# Side-chain changes in a minibinder against a ParE-like toxin

The binder covered a largely helical face of a ParE-like toxin from a *Bacteroides* type II toxin-antitoxin system. This surface combined a hydrophobic patch with surrounding acidic and polar side chains and a neighbouring N-terminal strand.

Target sequence: MMKIAWTIRAQKRVIEILEYSQQEFGNKAADRLARTIEQKTLQLINNPFRGPVELILAKEKQISCRYLLVNPYKIIYYVDEKEETIFIVTLFHTHQHPSKLNREVGL

Starting binder, 88 residues: MTAEEQIEAALRKAGLSDKSVKKITKKVMKEYRKAEKLGYVIAEIRIRAKKFKNGDKLFRIIVQLSAIQGGKQGFRFLLFKIRPKKGQ

This is the structural model for those sequences.
């Protein structure tokens, strides 16, 4: 059975995103975002490969990171089949430059 | 420390009055007990305070919870925005 593990970076990014959402859009919007992030990541347990491959990372790092969309964010994850673990690596705003994503994954 | 004690300590450290600490702790515990039944425990409490020029204060509270449920690790977040009245 697949397990989910959140990196320290991913945990920090979620808190930052929720703080921003709470400040800009109110507590109800931030709560809904938190619930959506939780629900989307838990769905990976039964379907680990449902997210598309993040091609930028696949080309540069030879690691098949995938993503889930929670607009306007991507949740970047990696499936380690040997360890039967899904690693939530980071969360990334879709309007940020791809070089920032490379720094957050494996740098 | 109990979850209630952890929440009260964090709120006092953030500068809330005893009256506000009791009121807000009750609100947070109501939501926490629902999560506790599902196996969640407090992992981190983060409180941000903002002071306005007129003396009003705003507190944003995020309680990060963690659990292992059926061989899967989960996180849950409780979020509160509190505007105590002046002098509280």
């Amino acid at each position: 059975m697949m397990k989910i593990a959140w990196t320290i970076r991913a945990q920090k990014r979620v808190i930052e995103i929720l703080e921003y959402s709470q400040q800009e859009f109110g507590n109800k919007a931030a709560d809904r975002l938190a619930r959506t992030i939780e629900q989307k990541t838990l769905q990976l347990i039964n379907n680990p490969f449902r997210g598309p491959v993040e091609l930028i990372l696949a080309k540069e790092k030879q690691i098949s990171c995938r993503y889930l969309l929670v607009n306007p964010y991507k949740i970047i994850y990696y499936v380690d089949e040997k360890e039967e673990t899904i690693f939530i690596v980071t969360l990334f705003h879709t309007h940020q430059h791809p070089s920032k994503l490379n720094r957050e994954v494996g740098l | 420390m109990t979850a209630e004690e952890q929440i009260e300590a964090a709120l006092r450290k953030a500068g809330l009055s005893d009256k506000s600490v009791k009121k807000i702790t009750k609100k947070v515990m109501k939501e926490y007990r629902k999560a506790e039944k599902l196996g969640y425990v407090i992992a981190e409490i983060r409180i941000r305070a903002k002071k306005f020029k007129n003396g009003d204060k705003l507190f944003r509270i995020i309680v990060q919870l963690s659990a292992i449920q059926g061989g899967k690790q989960g996180f849950r977040f409780l979020l509160f925005k509190i505007r105590p009245k002046k002098g509280q």

All structures and shifts in binding were computed, and none was checked by experiment.

The starting binder engaged the target mainly through three strands. The first carried arginines towards target Glu19, the second lay against the same helix, and the third supplied hydrophobic side chains and a salt bridge to target Glu38. Each mutant was compared with the parent, meaning the best design up to that point.

## R76E

The change R76E, in the binder's third strand, was predicted to diminish binding. Arg76 had rested against target Glu38 and formed a salt bridge with it, whereas the mutant could not be placed reliably on the target. Glutamate probably turned that attraction into repulsion. The parent was kept.

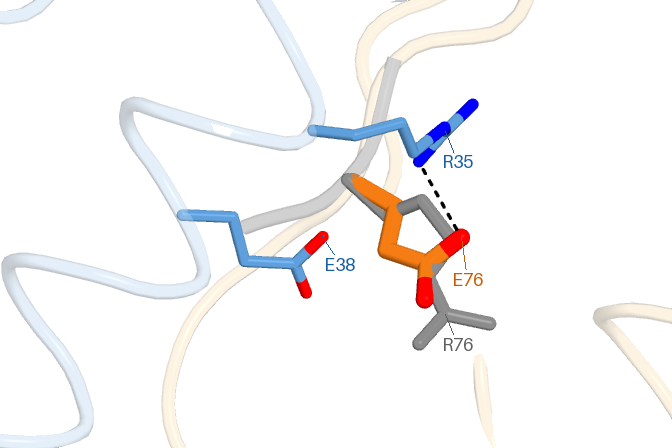
R76E near target Arg35 and Glu38, with the old side chain in gray, the new one in orange and target residues in blue. Throughout, dashed lines are the polar contacts of just the one model drawn; only those that persist from model to model count as bonds in the text.

## R48W

With R48W, in the first strand, the modelled interface deteriorated. Arg48 had formed a salt bridge with target Glu19, and no dependable binding arrangement emerged for the mutant. Tryptophan removed the charge and introduced a large, rigid ring system that may have been hard to accommodate. Arg48 stayed.

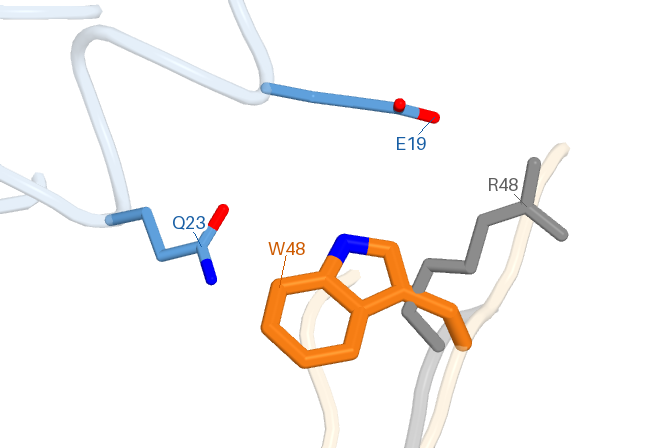
R48W beside target Glu19 and Gln23.

## G71Y

The loop change G71Y gave a predicted loss and was dropped. Gly71 had made no lasting contact with the target, and the mutant's placement was uncertain, so contacts did not explain the result. Glycine permits backbone angles that other residues resist, and the loop may have needed that freedom.

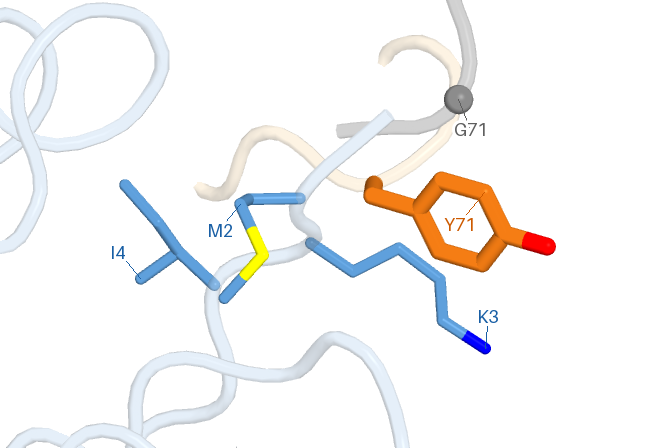
G71Y, overlaid on the parent's pose, with target Met2, Lys3 and Ile4.

## K72S

K72S, in the third strand, produced a large predicted gain. Lys72 had lacked a stable partner on the target, but serine sat against target Ile4 and hydrogen-bonded to its backbone. Next door, binder Gln73 gained a backbone-to-backbone hydrogen bond with Ile4, along with packing against target Trp6 and a hydrogen bond to its backbone.

The short side chain probably let the binder approach closely enough to pair with the target's N-terminal strand, so that its effect spread beyond its own position. This mutant became the parent.

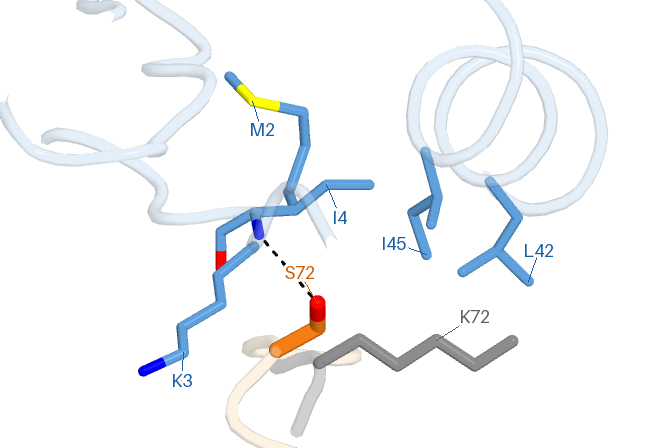
K72S with target Met2, Lys3, Ile4, Leu42 and Ile45.

## F75M

The modelled interface improved with F75M, further along the third strand. Phe75 had packed against target Trp6 and Gln11; methionine kept both and also reached Val14. Binder Gln64 regained the hydrogen bond to target Gln11 seen in the starting design. A flexible chain may have followed this uneven surface better than a flat ring. Met75 was carried forward with Ser72.

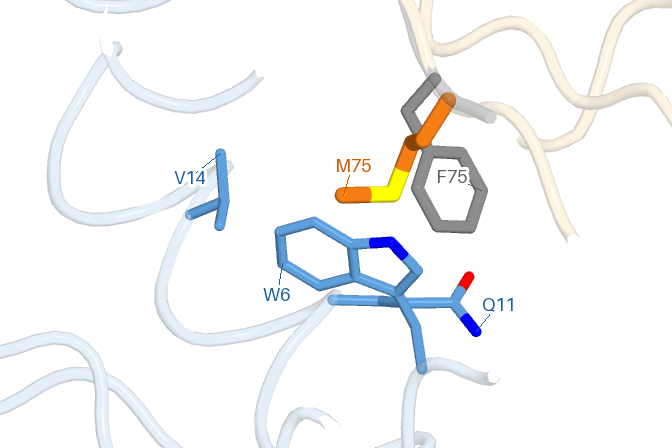
F75M beside target Trp6, Gln11 and Val14.

## G70E

Predicted binding stayed about level with the loop change G70E. Glycine and glutamate both only grazed target Lys3, and no salt bridge formed. An opposite charge nearby often contributes little when both groups remain mobile in water. The parent was retained.

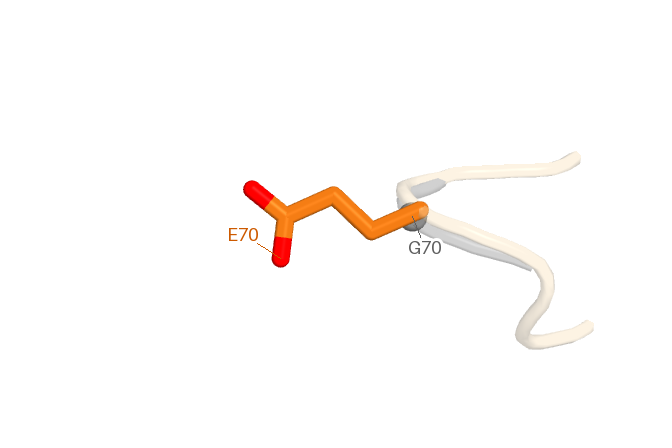
G70E, with no target residue near enough to be drawn.

## Q64F

Q64F, in the second strand, brought a predicted loss. Glutamine's hydrogen bond to target Gln11 gave way to ring packing against Gln11 and Ile15. Elsewhere, binder Met75 lost contact with target Val14, and binder Leu79 with target Asp31. The bulky ring may have made its own contacts at the expense of the wider fit. Gln64 was kept.

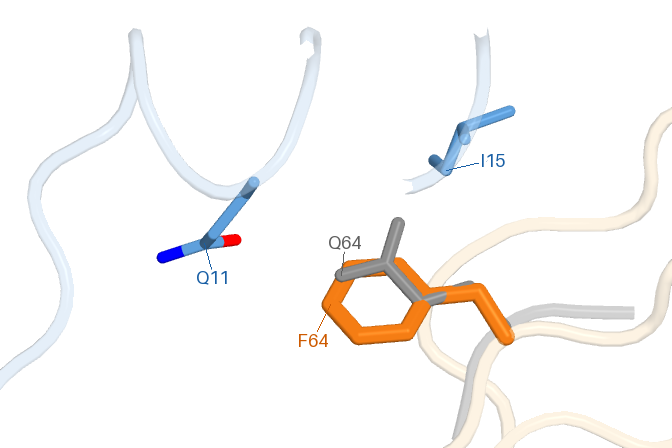
Q64F next to target Gln11 and Ile15.

## R48K

R48K left the modelled interface about as favorable as before. Arginine had both packed against target Glu19 and paired with its charge, while lysine scarcely reached it. This salt bridge therefore seemed dispensable, perhaps because binder Arg46 also engaged Glu19. The change was not adopted.

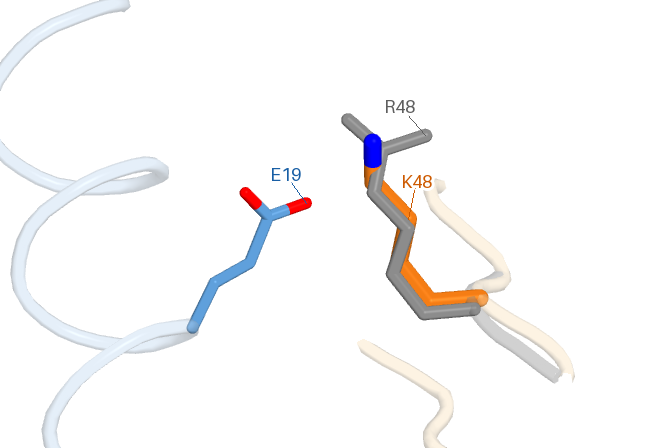
R48K with target Glu19.

## Q73R

The third-strand change Q73R was predicted to diminish binding. Arginine preserved the main-chain hydrogen bond with target Ile4 but lost glutamine's packing against target Trp6 and the bond to its backbone. Binder Leu79 also parted from target Asp31. Glutamine's shorter, neutral side chain apparently suited this strand better, and it was retained.

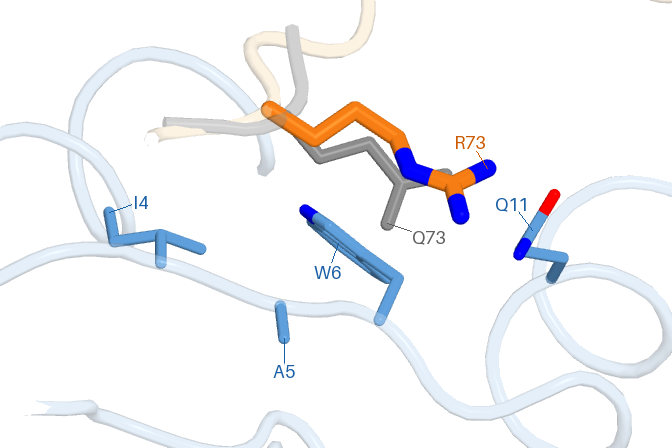
R73 in place of glutamine (Q73R), alongside target Ile4, Ala5, Trp6 and Gln11.

## R60M

Neither a gain nor a loss was evident in the prediction for R60M, in the second strand. Methionine lay against target Gln22 and Gln23 as arginine had, and binder Lys81 acquired a hydrogen bond to the backbone of Gln22. Position 60 seemed to contribute through packing more than charge. The parent stayed.

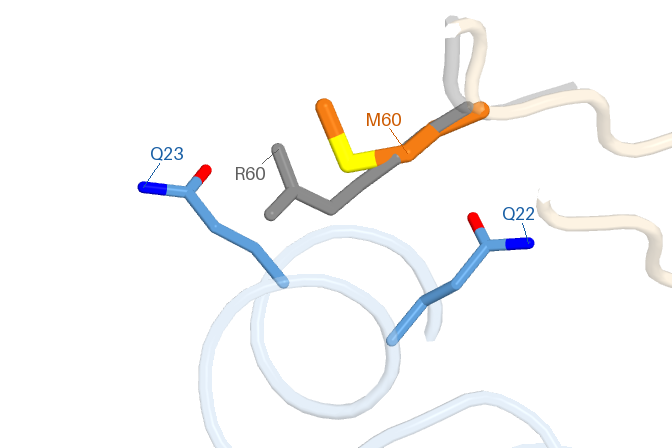
R60M beside target Gln22 and Gln23.

## R76P

The modelled interface deteriorated sharply with R76P. The parent's arginine had provided packing and a salt bridge at target Glu38, whereas the mutant had no trustworthy bound position. Proline lacks both the charge and a backbone amide hydrogen, and its ring restricts the main chain, so it probably distorted the third strand as well. The change was discarded.

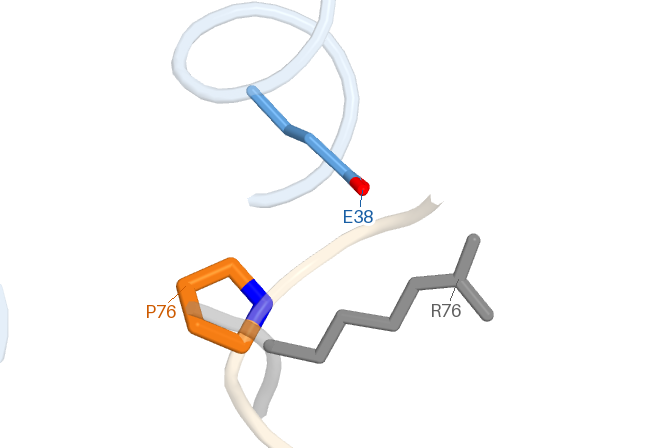
R76P, overlaid on the parent's pose, with target Glu38.

## Q73V

Q73V led to a predicted loss. Like arginine, valine kept the backbone pairing with target Ile4 but gave up the packing and hydrogen bond at target Trp6. Binder Met75 and Leu79 also lost target Val14 and Asp31, respectively. Valine generally favors strands, but that apparently could not compensate for glutamine's contacts. Gln73 remained.

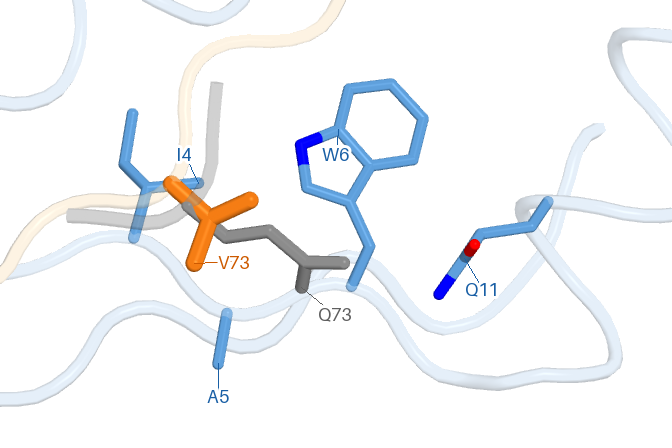
Q73V with target Ile4, Ala5, Trp6 and Gln11.

## F80Y

F80Y, in the third strand, made little difference to predicted binding. Tyrosine kept the backbone hydrogen bond to target Gln22 and added one to Asn27, while binder Leu79 lost its packing against target Asp31. Because position 80 met the target through its main chain, the choice between similar rings may have mattered little. Phe80 was kept.

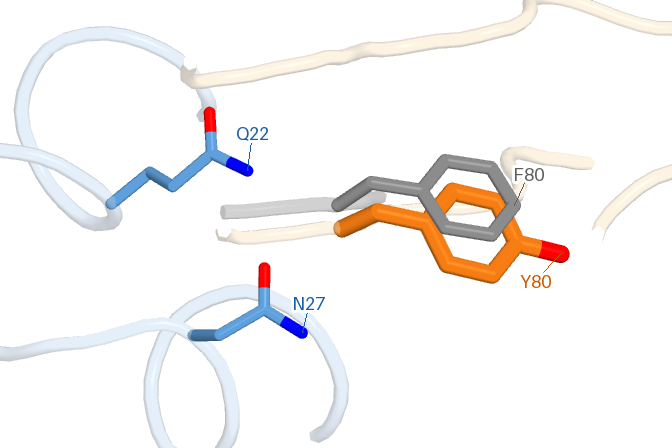
F80Y near target Gln22 and Asn27.

## G70N

The G70N mutant was predicted to bind about as well as the parent, which it did not replace. Asparagine, like glycine, merely brushed target Lys3. Binder Met75 lost contact with target Val14 at no evident cost, suggesting that this contact alone was not decisive.

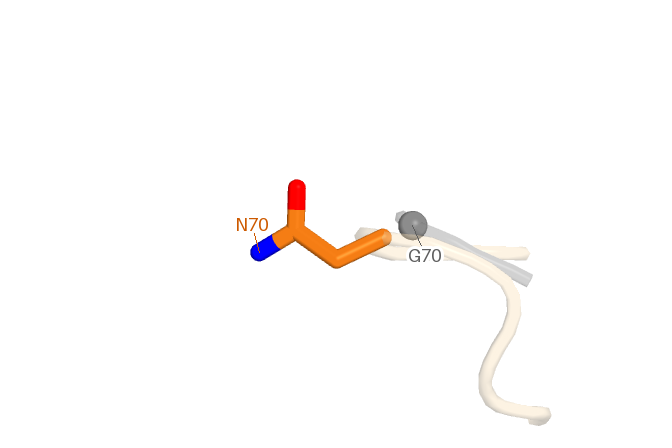
G70N, with no target residue close enough to show.

## R48Y

With R48Y, predicted binding held steady. Tyrosine packed against target Glu19 without arginine's salt bridge. Binder Arg46 also lost its bridge to Glu19, while binder Arg60 gained a possibly compensating hydrogen bond to target Gln23. Since this neutral ring was tolerated, tryptophan's earlier penalty more likely reflected size or shape than lost charge. The parent was unchanged.

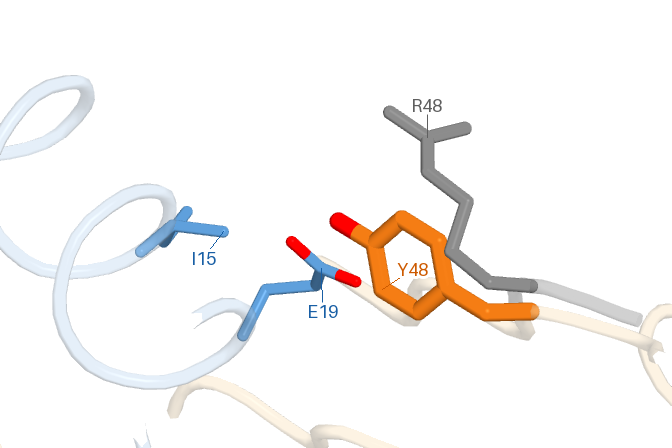
R48Y beside target Ile15 and Glu19.

## G70W

G70W had no appreciable effect on modelled binding and was set aside. Even tryptophan made only the glancing contact with target Lys3 that glycine had made. With acidic, polar and aromatic replacements all tolerated, this loop position appeared to lie outside the working interface.

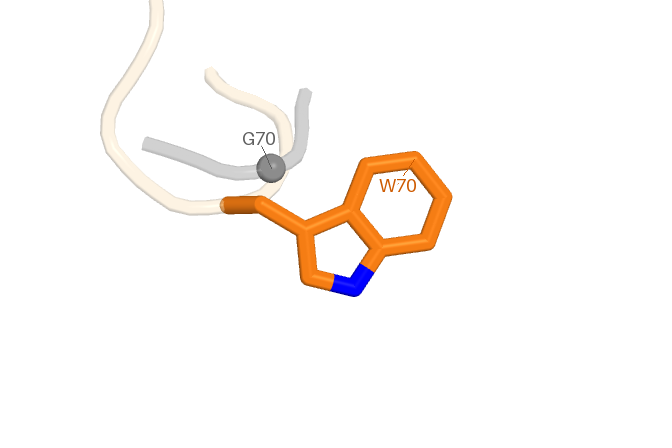
G70W, with the target's residues too distant to be drawn.

## R48H

The prediction for R48H was essentially neutral. Histidine still packed against target Glu19 and replaced the salt bridge with a hydrogen bond. Together with lysine and tyrosine, it suggested that this site accepted varied side chains short of tryptophan's bulk. Arg48 was retained.

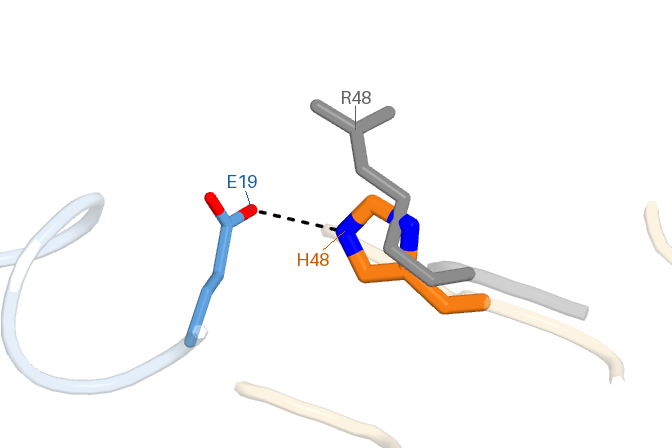
R48H next to target Glu19.

## F77W

F77W, in the third strand, was predicted to boost binding. Phe77 had touched target Val14, Ile15, Leu18 and Ala34. Tryptophan gave up Ile15, kept the others and extended to Trp6, Ile37 and Glu38. Binder Glu44 now met target Ile15, and binder Ile62 and Leu79 both reached target Gln22.

The larger ring probably filled the hydrophobic space between the target's helices more completely. The new packing apparently outweighed the loss of binder Gln64's hydrogen bond to target Gln11 and of binder Met75's contact with target Val14. The change was kept.

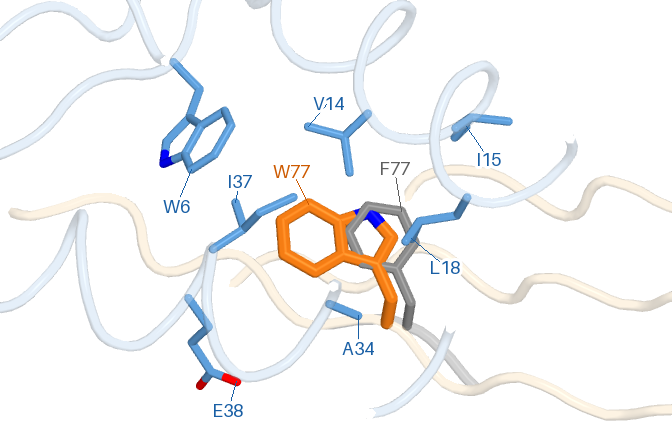
F77W among target Trp6, Val14, Ile15, Leu18, Ala34, Ile37 and Glu38.

## K72S, F75M and F77W together

The best design combined K72S, F75M and F77W, and showed a large predicted gain over the start with a confidently modelled interface.

Final binder: MTAEEQIEAALRKAGLSDKSVKKITKKVMKEYRKAEKLGYVIAEIRIRAKKFKNGDKLFRIIVQLSAIQGGSQGMRWLLFKIRPKKGQ

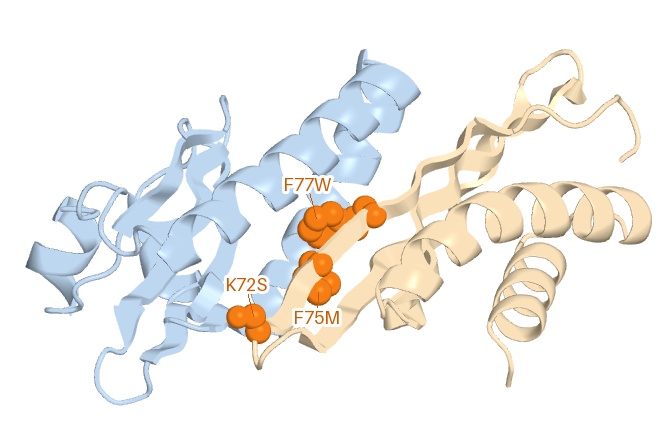
The whole final complex, with the target in pale blue, the binder in pale orange and the side chains changed by K72S, F75M and F77W as orange spheres.

The predictions favored a binder whose third strand carried most of the interface. Near the target's N-terminal strand, they preferred a small, polar serine at binder position 72 and glutamine at 73, bonding to the backbone of target Ile4 and Trp6. Over the hydrophobic patch, they preferred flexible methionine at 75 and a broad tryptophan at 77, with a positive arginine at 76 facing target Glu38. Binder Arg46, Ile62 and Leu79 supported this core, although alternatives were not tested. Positions 48, 60, 70 and 80 tolerated replacements without a clear predicted gain.

The changes that the predictions disfavored were an acidic residue or, especially, proline at 76; arginine or valine at 73; and added bulk in the form of tryptophan at 48, phenylalanine at 64 or tyrosine in place of the loop's Gly71.